# A nanobody against a YubB ferredoxin-like domain

The starting design was a 120-residue nanobody (VHH), modelled with all three CDR loops against a patch of helices and loops on the YubB ferredoxin-like domain-containing protein of Pontiella desulfatans.

Target sequence: MPNHCNNEVTLHCRTEEIALRIKAHLAGKESLFDFTSLLPTPEELLESTDDPEVNARRIAQYGHDGWYDWRVANWGTKWNSYDCTLDDSNIRNGRLNYCFLTAWCPPEGICRKLKEYITAHALDIDVSWFYYEPMNGIRGHLEQEVGHGESRNQNA

Starting design: QVQLQESGGGLVQAGGSLRLSCAASGSTLRISDMGWYRQAPGKEREFVAGISDLGYTDYADSVKGRFTISRDNDTVYLQMNSLKPEDTAVYYCAALQPLGYSPEDRKIYWGQGTQVTVSS

Folding the sequences together gives this model.
């Protein structure tokens, strides 16, 4: 334990230039698909303390007094993507395919932040996000947004 | 620092039920995942069931549908129904404490084990 949830994220970008831009944005210090690039953990929360006044202030400001609970609440999972691989062999046609692991479950908060980033920067990208946890046979997709480009809701 | 106290093991006839519990104490640091492993004589320790602090669960195929893991804060339970002689083993409670931001930065604590014996 923990269980490793497999995530397969395909980005269908309108152009190679858009694919190069999002690829560069997602690549971070820890991964090719770095959750910190989309939603960084507040730096103050990365260092634990036992000072109750500091912890009360952090809870008031961030809702949590440490990185663990903050990431669970905001990322939907405790660790950044791990064992991440990227297939960009078809980047000229705007396609990027990421595969990575997360603890127990897909990082629903990160999926939401990716879609918000795409919207905020007017990028023409369709996101397909499948997850699968093989020991429990749990599989599914994270909901696709409608209304940006010609994306279709293929999963009802 | 983290101490795990198991209870609930014993001798039971095949088809019977047992409920194991395990309480974690001795640290103010976060306990994230908890679970149960088992080891029969001459065999490797094997995963039985795990539960995250959000309530996500996982089970070994050999116990699915018969065992149910549950959790209340830092106490984990294993309800074992329809027990079979092959379930006979020492059952170990496990708790994971994340020490840093990556999967490698963690500490796993183990209980002393509790014997479960299922007679035919």
């Amino acid at each position: 334990m923990p269980n490793h949830c497999n995530n397969e994220v395909t980005l269908h970008c309108r152009t190679e230039e858009i694919a190069l831009r999002i690829k560069a944005h997602l690549a971070g210090k820890e991964s090719l698909f770095d959750f910190t690039s989309l939603l960084p953990t507040p730096e103050e929360l990365l260092e634990s303390t036992d000072d109750p006044e500091v912890n009360a202030r952090r809870i008031a400001q961030y809702g949590h007094d440490g990185w663990y609970d903050w990431r669970v609440a905001n990322w939907g999972t405790k660790w950044n993507s791990y064992d991440c691989t990227l297939d960009d062999s078809n980047i000229r046609n705007g396609r990027l395919n990421y595969c990575f692991l997360t603890a127990w479950c897909p990082p629903e908060g990160i999926c939401r932040k990716l879609k918000e980033y795409i919207t905020a920067h007017a990028l023409d990208i369709d996101v397909s996000w499948f997850y699968y946890e093989p020991m429990n046979g749990i599989r599914g997709h994270l909901e696709q947004e409608v209304g940006h480009g010609e994306s279709r809701n293929q999963n009802a | 620092q983290v101490q795990l106290q198991e209870s609930g093991g014993g001798l039971v006839q095949a088809g019977g039920s047992l409920r194991l519990s395990c309480a974690a104490s001795g640290s103010t640091l976060r306990i994230s995942d908890m679970g149960w492993y088992r080891q029969a004589p001459g065999k490797e320790r094997e995963f039985v069931a795990g539960i995250s602090d959000l309530g996500y669960t996982d089970y070994a195929d050999s116990v699915k549908g018969r065992f149910t893991i549950s959790r209340d804060n830092d106490t984990v339970y294993l309800q074992m129904n329809s027990l079979k002689p092959e379930d006979t083993a020492v059952y170990y409670c496990a708790a994971l404490q994340p020490l840093g931001y990556s999967p490698e930065d963690r500490k796993i604590y183990w209980g002393q084990g509790t014997q479960v014996t299922v007679s035919s």

All structures and binding outcomes described here were computed, and none was measured. Residues are numbered sequentially along each chain, without an antibody numbering scheme.

In CDR1, R30 and D33 formed salt bridges with the target's D69 and K78, respectively. In CDR2, S52 and Y56 lay against target W104, while D53 and L54 met target Y68 and V72. In CDR3, P98 and Y101 rested on target W67, and P103 reached target W79 and Y82. Each round tested a substitution against the baseline, meaning the best design up to that point.

## CDR1 and target K78

In round 1, the predicted verdict on D33Q was a greatly impaired binder. The binder's D33 had formed a salt bridge with target K78, hydrogen-bonded to target W104, and packed against both W104 and M1. The glutamine variant could not be placed reliably on the target. Glutamine can hydrogen-bond, but it is longer and neutral, so the loss of a well-positioned charge pair was a likely cause.

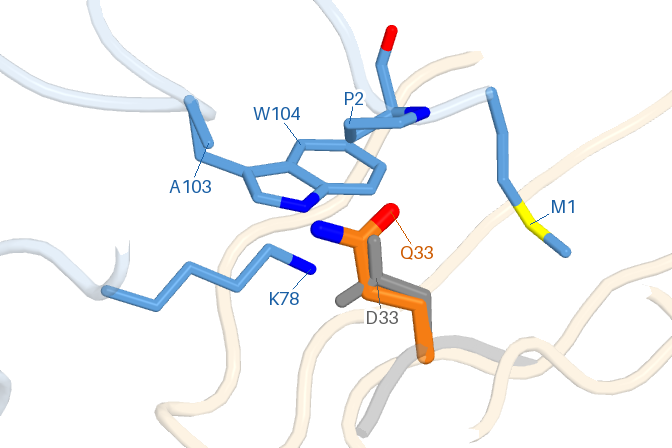
D33Q is laid onto the earlier design's pose, with the old side chain in gray, the new one in orange, and target residues including M1, K78 and W104 in blue. In every panel, a dashed line is a polar contact in that particular model; the discussion ignores those that don't recur across predictions.

S32N, in round 2, appeared to impair modelled binding. The binder's S32 had rested against target Y68 while hydrogen-bonding to target K78. No dependable arrangement emerged with asparagine, whose amide may have suited the space between those residues less well than a compact hydroxyl group.

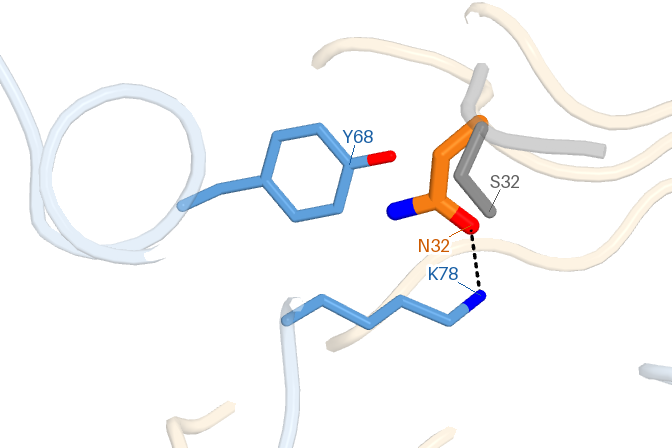
S32N is shown with target Y68 and K78.

## CDR1 and CDR2 around target W104 and Y68

Round 3 assessed I51Y, and its predicted binding was weaker than the baseline's. The binder's I51, in CDR2, had only grazed target W104, and the variant had no trustworthy bound structure, so contacts did not explain the loss. A bulky ring may have disturbed the nanobody's own packing at the base of the loop.

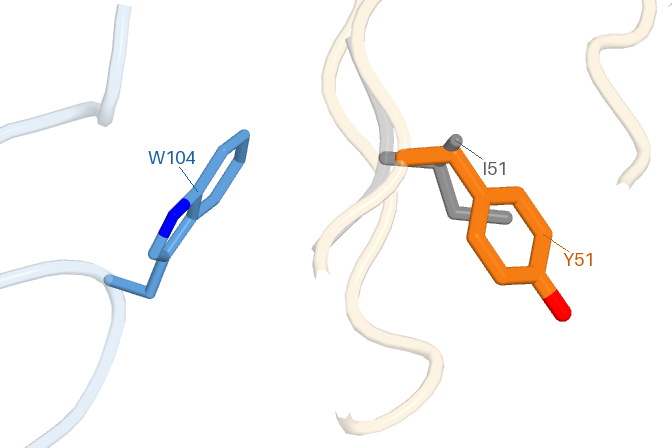
I51Y is shown beside target W104.

With D53K in round 4, computed binding appeared greatly diminished. The binder's D53 had both packed against and hydrogen-bonded to target Y68, whereas the lysine variant's position was uncertain. Lysine replaced a short, negative hydrogen-bond acceptor with a long, positive donor, which probably could not meet the tyrosine in the same way.

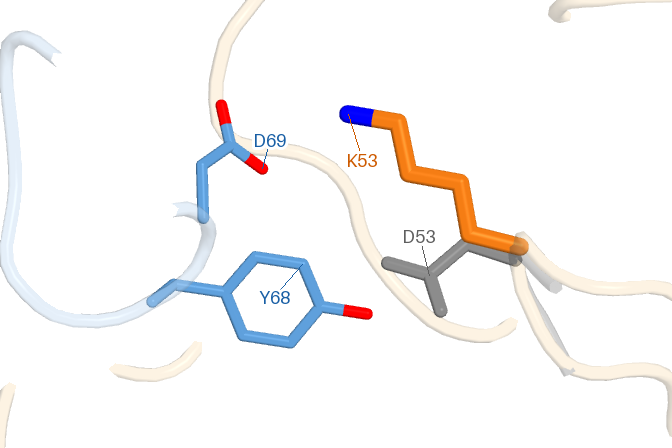
D53K is shown with target Y68 and D69.

In round 5, D53V was predicted to reduce affinity relative to the baseline. This variant also lacked a reliable placement. Valine is compact but has no polar group to offer target Y68. Together, the two substitutions suggested that the aspartate's polar contact mattered, and that lysine's length or reversed charge carried a further cost.

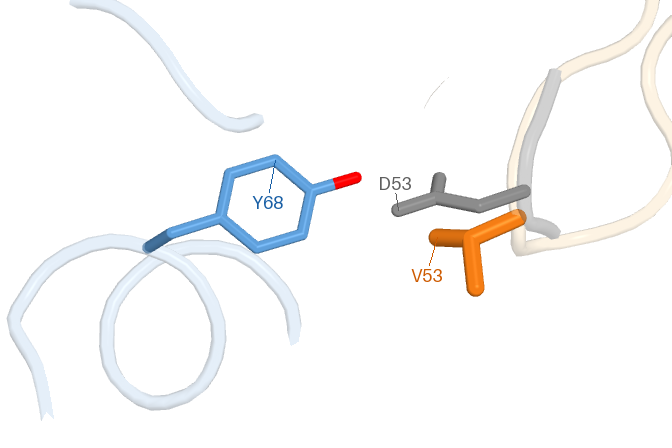
D53V is shown beside target Y68.

For G35A, in round 6, the computed verdict was an impaired binder. The binder's G35, in CDR1, had made only marginal contact with target M1, and the alanine variant gave no convincing complex. So faint a contact explained little, although a glycine can occupy a space too tight even for an added methyl group.

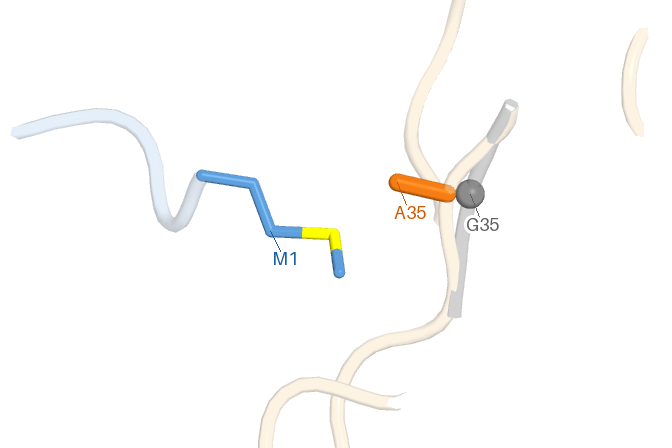
G35A is laid onto the earlier design's pose beside target M1.

D58A, in round 7, appeared to improve predicted binding. In CDR2, D58 had packed against target N3, W104 and M135 without forming a salt bridge or hydrogen bond to them. Alanine kept the contacts with N3 and M135. Shielding an unpaired carboxylate from water is costly, so removing it from these largely nonpolar surroundings plausibly helped. D58A was carried forward into the baseline.

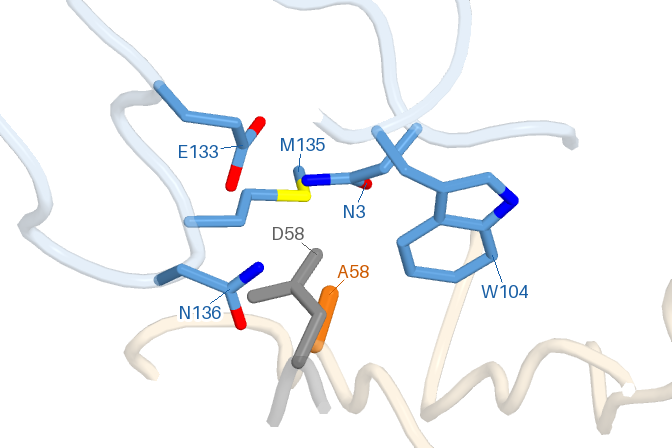
D58A is shown with target N3, W104, E133, M135 and N136.

## CDR3 around target W79

Round 8 examined R106M, whose modelled binding was on par with the baseline's. Methionine lay against target W79 as the binder's arginine had, suggesting that this contact needed no positive charge. Elsewhere, binder S32 lost its hydrogen bond to target K78 and binder L96 lost its packing against W79, with no evident net penalty. The baseline kept R106.

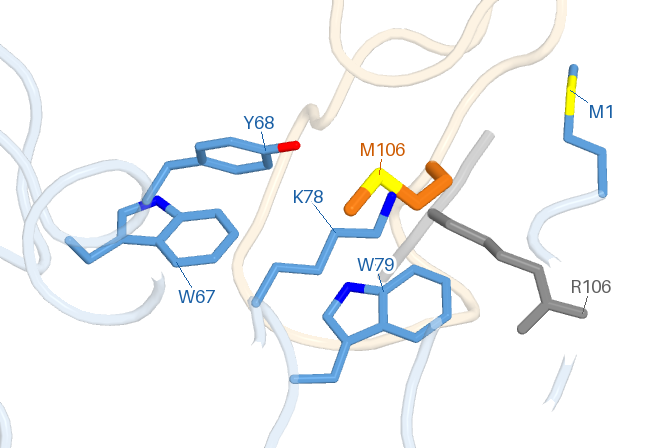
R106M is shown with target M1, W67, Y68, K78 and W79.

With P98W in round 9, predicted binding appeared sharply diminished. The binder's P98 had rested on target W67 and Y68. Tryptophan kept those partners and also reached target K78 and W79, so wider contact did not mean a better design. Proline restricts the backbone and may have held CDR3 in a useful shape, or the large indole may have crowded the site.

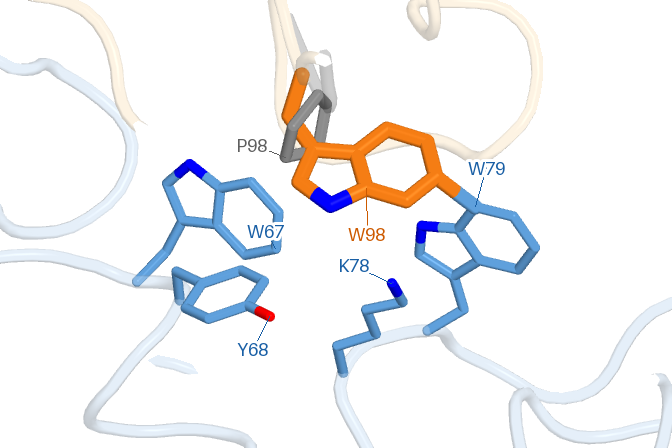
P98W is shown among target W67, Y68, K78 and W79.

In round 10, S102R was predicted to enhance affinity greatly over the baseline. The binder's S102 had hydrogen-bonded to target E30, whereas arginine only brushed target E30 and W79. These contacts did not account for so large a gain. Longer-range attraction to the acidic E30 was one possibility, although no salt bridge was seen. S102R joined D58A in the baseline.

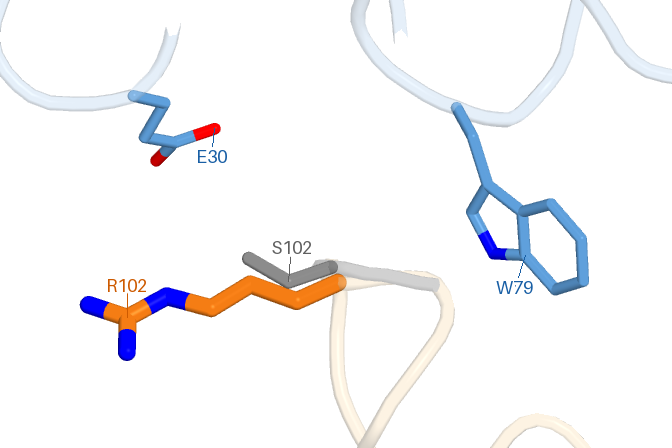
S102R is shown with target E30 and W79.

## Contacts with target V72 and Y82

The predicted verdict on L54V, in round 11, was a weaker binder. In CDR2, L54 had packed against V72 on a target helix, but valine made no persistent contact with the target. Both side chains are hydrophobic, so the likely difference was reach, valine being shorter by one carbon. L54 was retained.

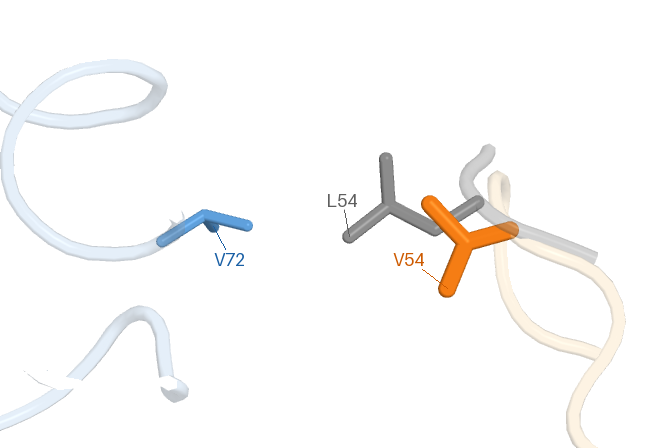
L54V is shown beside target V72.

P103R, in round 12, appeared to improve computed binding. Arginine lay against target W79 and Y82, just as the CDR3 proline had. Elsewhere, binder F47 gained packing against target P2, while binder A58 and L96 lost theirs against target N3 and M1, respectively. Arginine's flat, charged end can interact favorably with aromatic rings, which may have helped, although the wider rearrangement could also have contributed. P103R was added to the baseline.

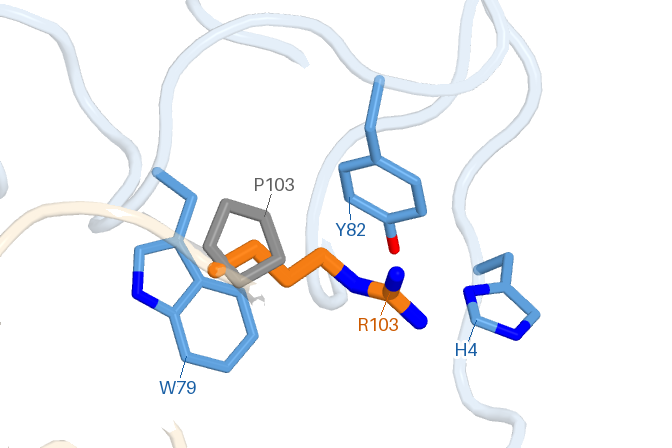
P103R is shown with target H4, W79 and Y82.

## CDR1 and CDR2 from target Y68 to M135

Round 13 assessed S32T, and its predicted binding was comparable to the baseline's. Threonine preserved both the packing against target Y68 and the hydrogen bond to target K78. Binder K64 lost its hydrogen bond to the backbone of target P134, and binder P98 no longer rested on Y68. Set beside S32N, the result suggested that this position suited a short side chain bearing a hydroxyl. The baseline kept S32.

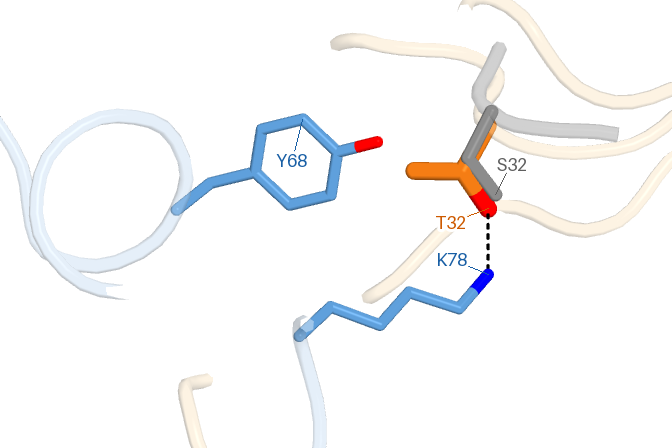
S32T is shown with target Y68 and K78.

In the presence of I51T, in round 14, modelled binding appeared essentially unaffected. Like isoleucine, threonine scarcely met target W104, though binder F47 lost its packing against target P2. Both side chains branch at the beta carbon and are smaller than tyrosine, so shape seemed to matter more here than hydrophobicity. The substitution was not carried forward.

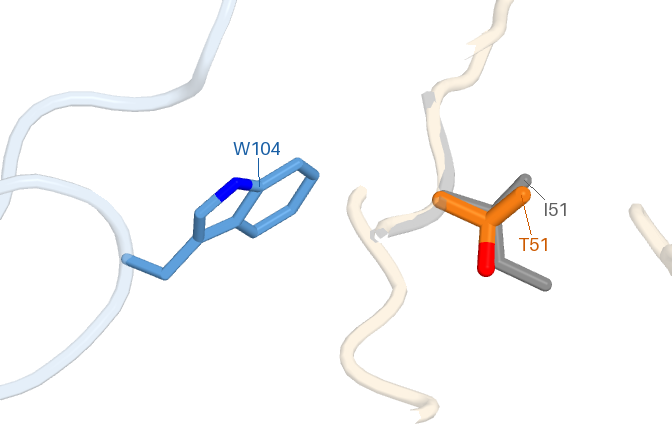
I51T is shown beside target W104.

In round 15, Y59W was predicted to preserve roughly the baseline's affinity. The binder's Y59 had shared a backbone-to-backbone hydrogen bond with target M135. Tryptophan only skimmed M135, and binder K64 lost its hydrogen bond to the backbone of target P134. These bonds may have contributed little, or their loss was offset in a way the contacts did not show. Y59 was retained.

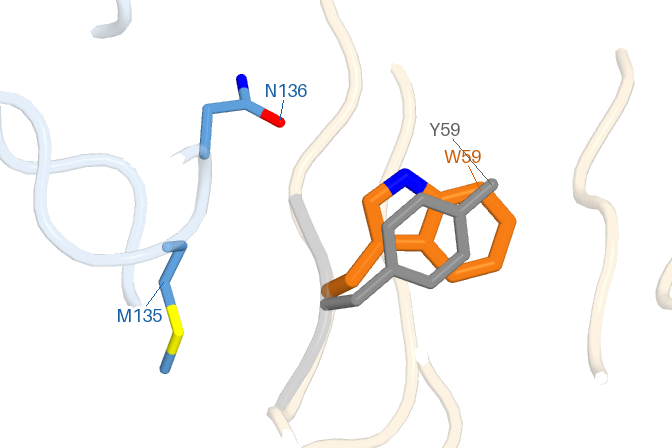
Y59W is shown with target M135 and N136.

## The whole interface

The best design carried D58A, S102R and P103R. It was predicted to bind far better than the starting design, and its interface was modelled with confidence.

Final design: QVQLQESGGGLVQAGGSLRLSCAASGSTLRISDMGWYRQAPGKEREFVAGISDLGYTAYADSVKGRFTISRDNDTVYLQMNSLKPEDTAVYYCAALQPLGYRREDRKIYWGQGTQVTVSS

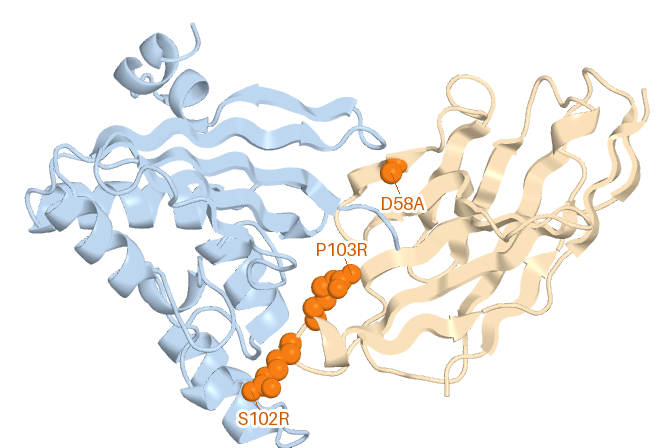
The final complex is shown with the target in pale blue, the binder in pale orange, and the side chains that differ from the start as orange spheres.

The predictions favored short polar side chains facing target Y68, K78 and W104. On the binder, this meant aspartate at 33 for the salt bridge, aspartate at 53 for the hydrogen bond to Y68, and serine or threonine at 32. Nonpolar contacts accompanied them, with leucine at 54 long enough to reach target V72, proline at 98 against target W67 and Y68, and a small, uncharged alanine at 58 beside target M135. Binder R30, S52, Y56 and Y101 also lined the interface, but no alternatives were tested there.

Further along CDR3, the predictions favored arginine at 102, near target E30, and at 103, against target W79 and Y82. Binder positions 51, 59 and 106 tolerated threonine, tryptophan and methionine, respectively, without clear benefit. The substitutions to avoid, as computed, were those that added bulk at 35, put a large aromatic ring at 51 or 98, shortened the side chain at 54, placed an amide at 32, or removed the carboxylate at 33 or 53.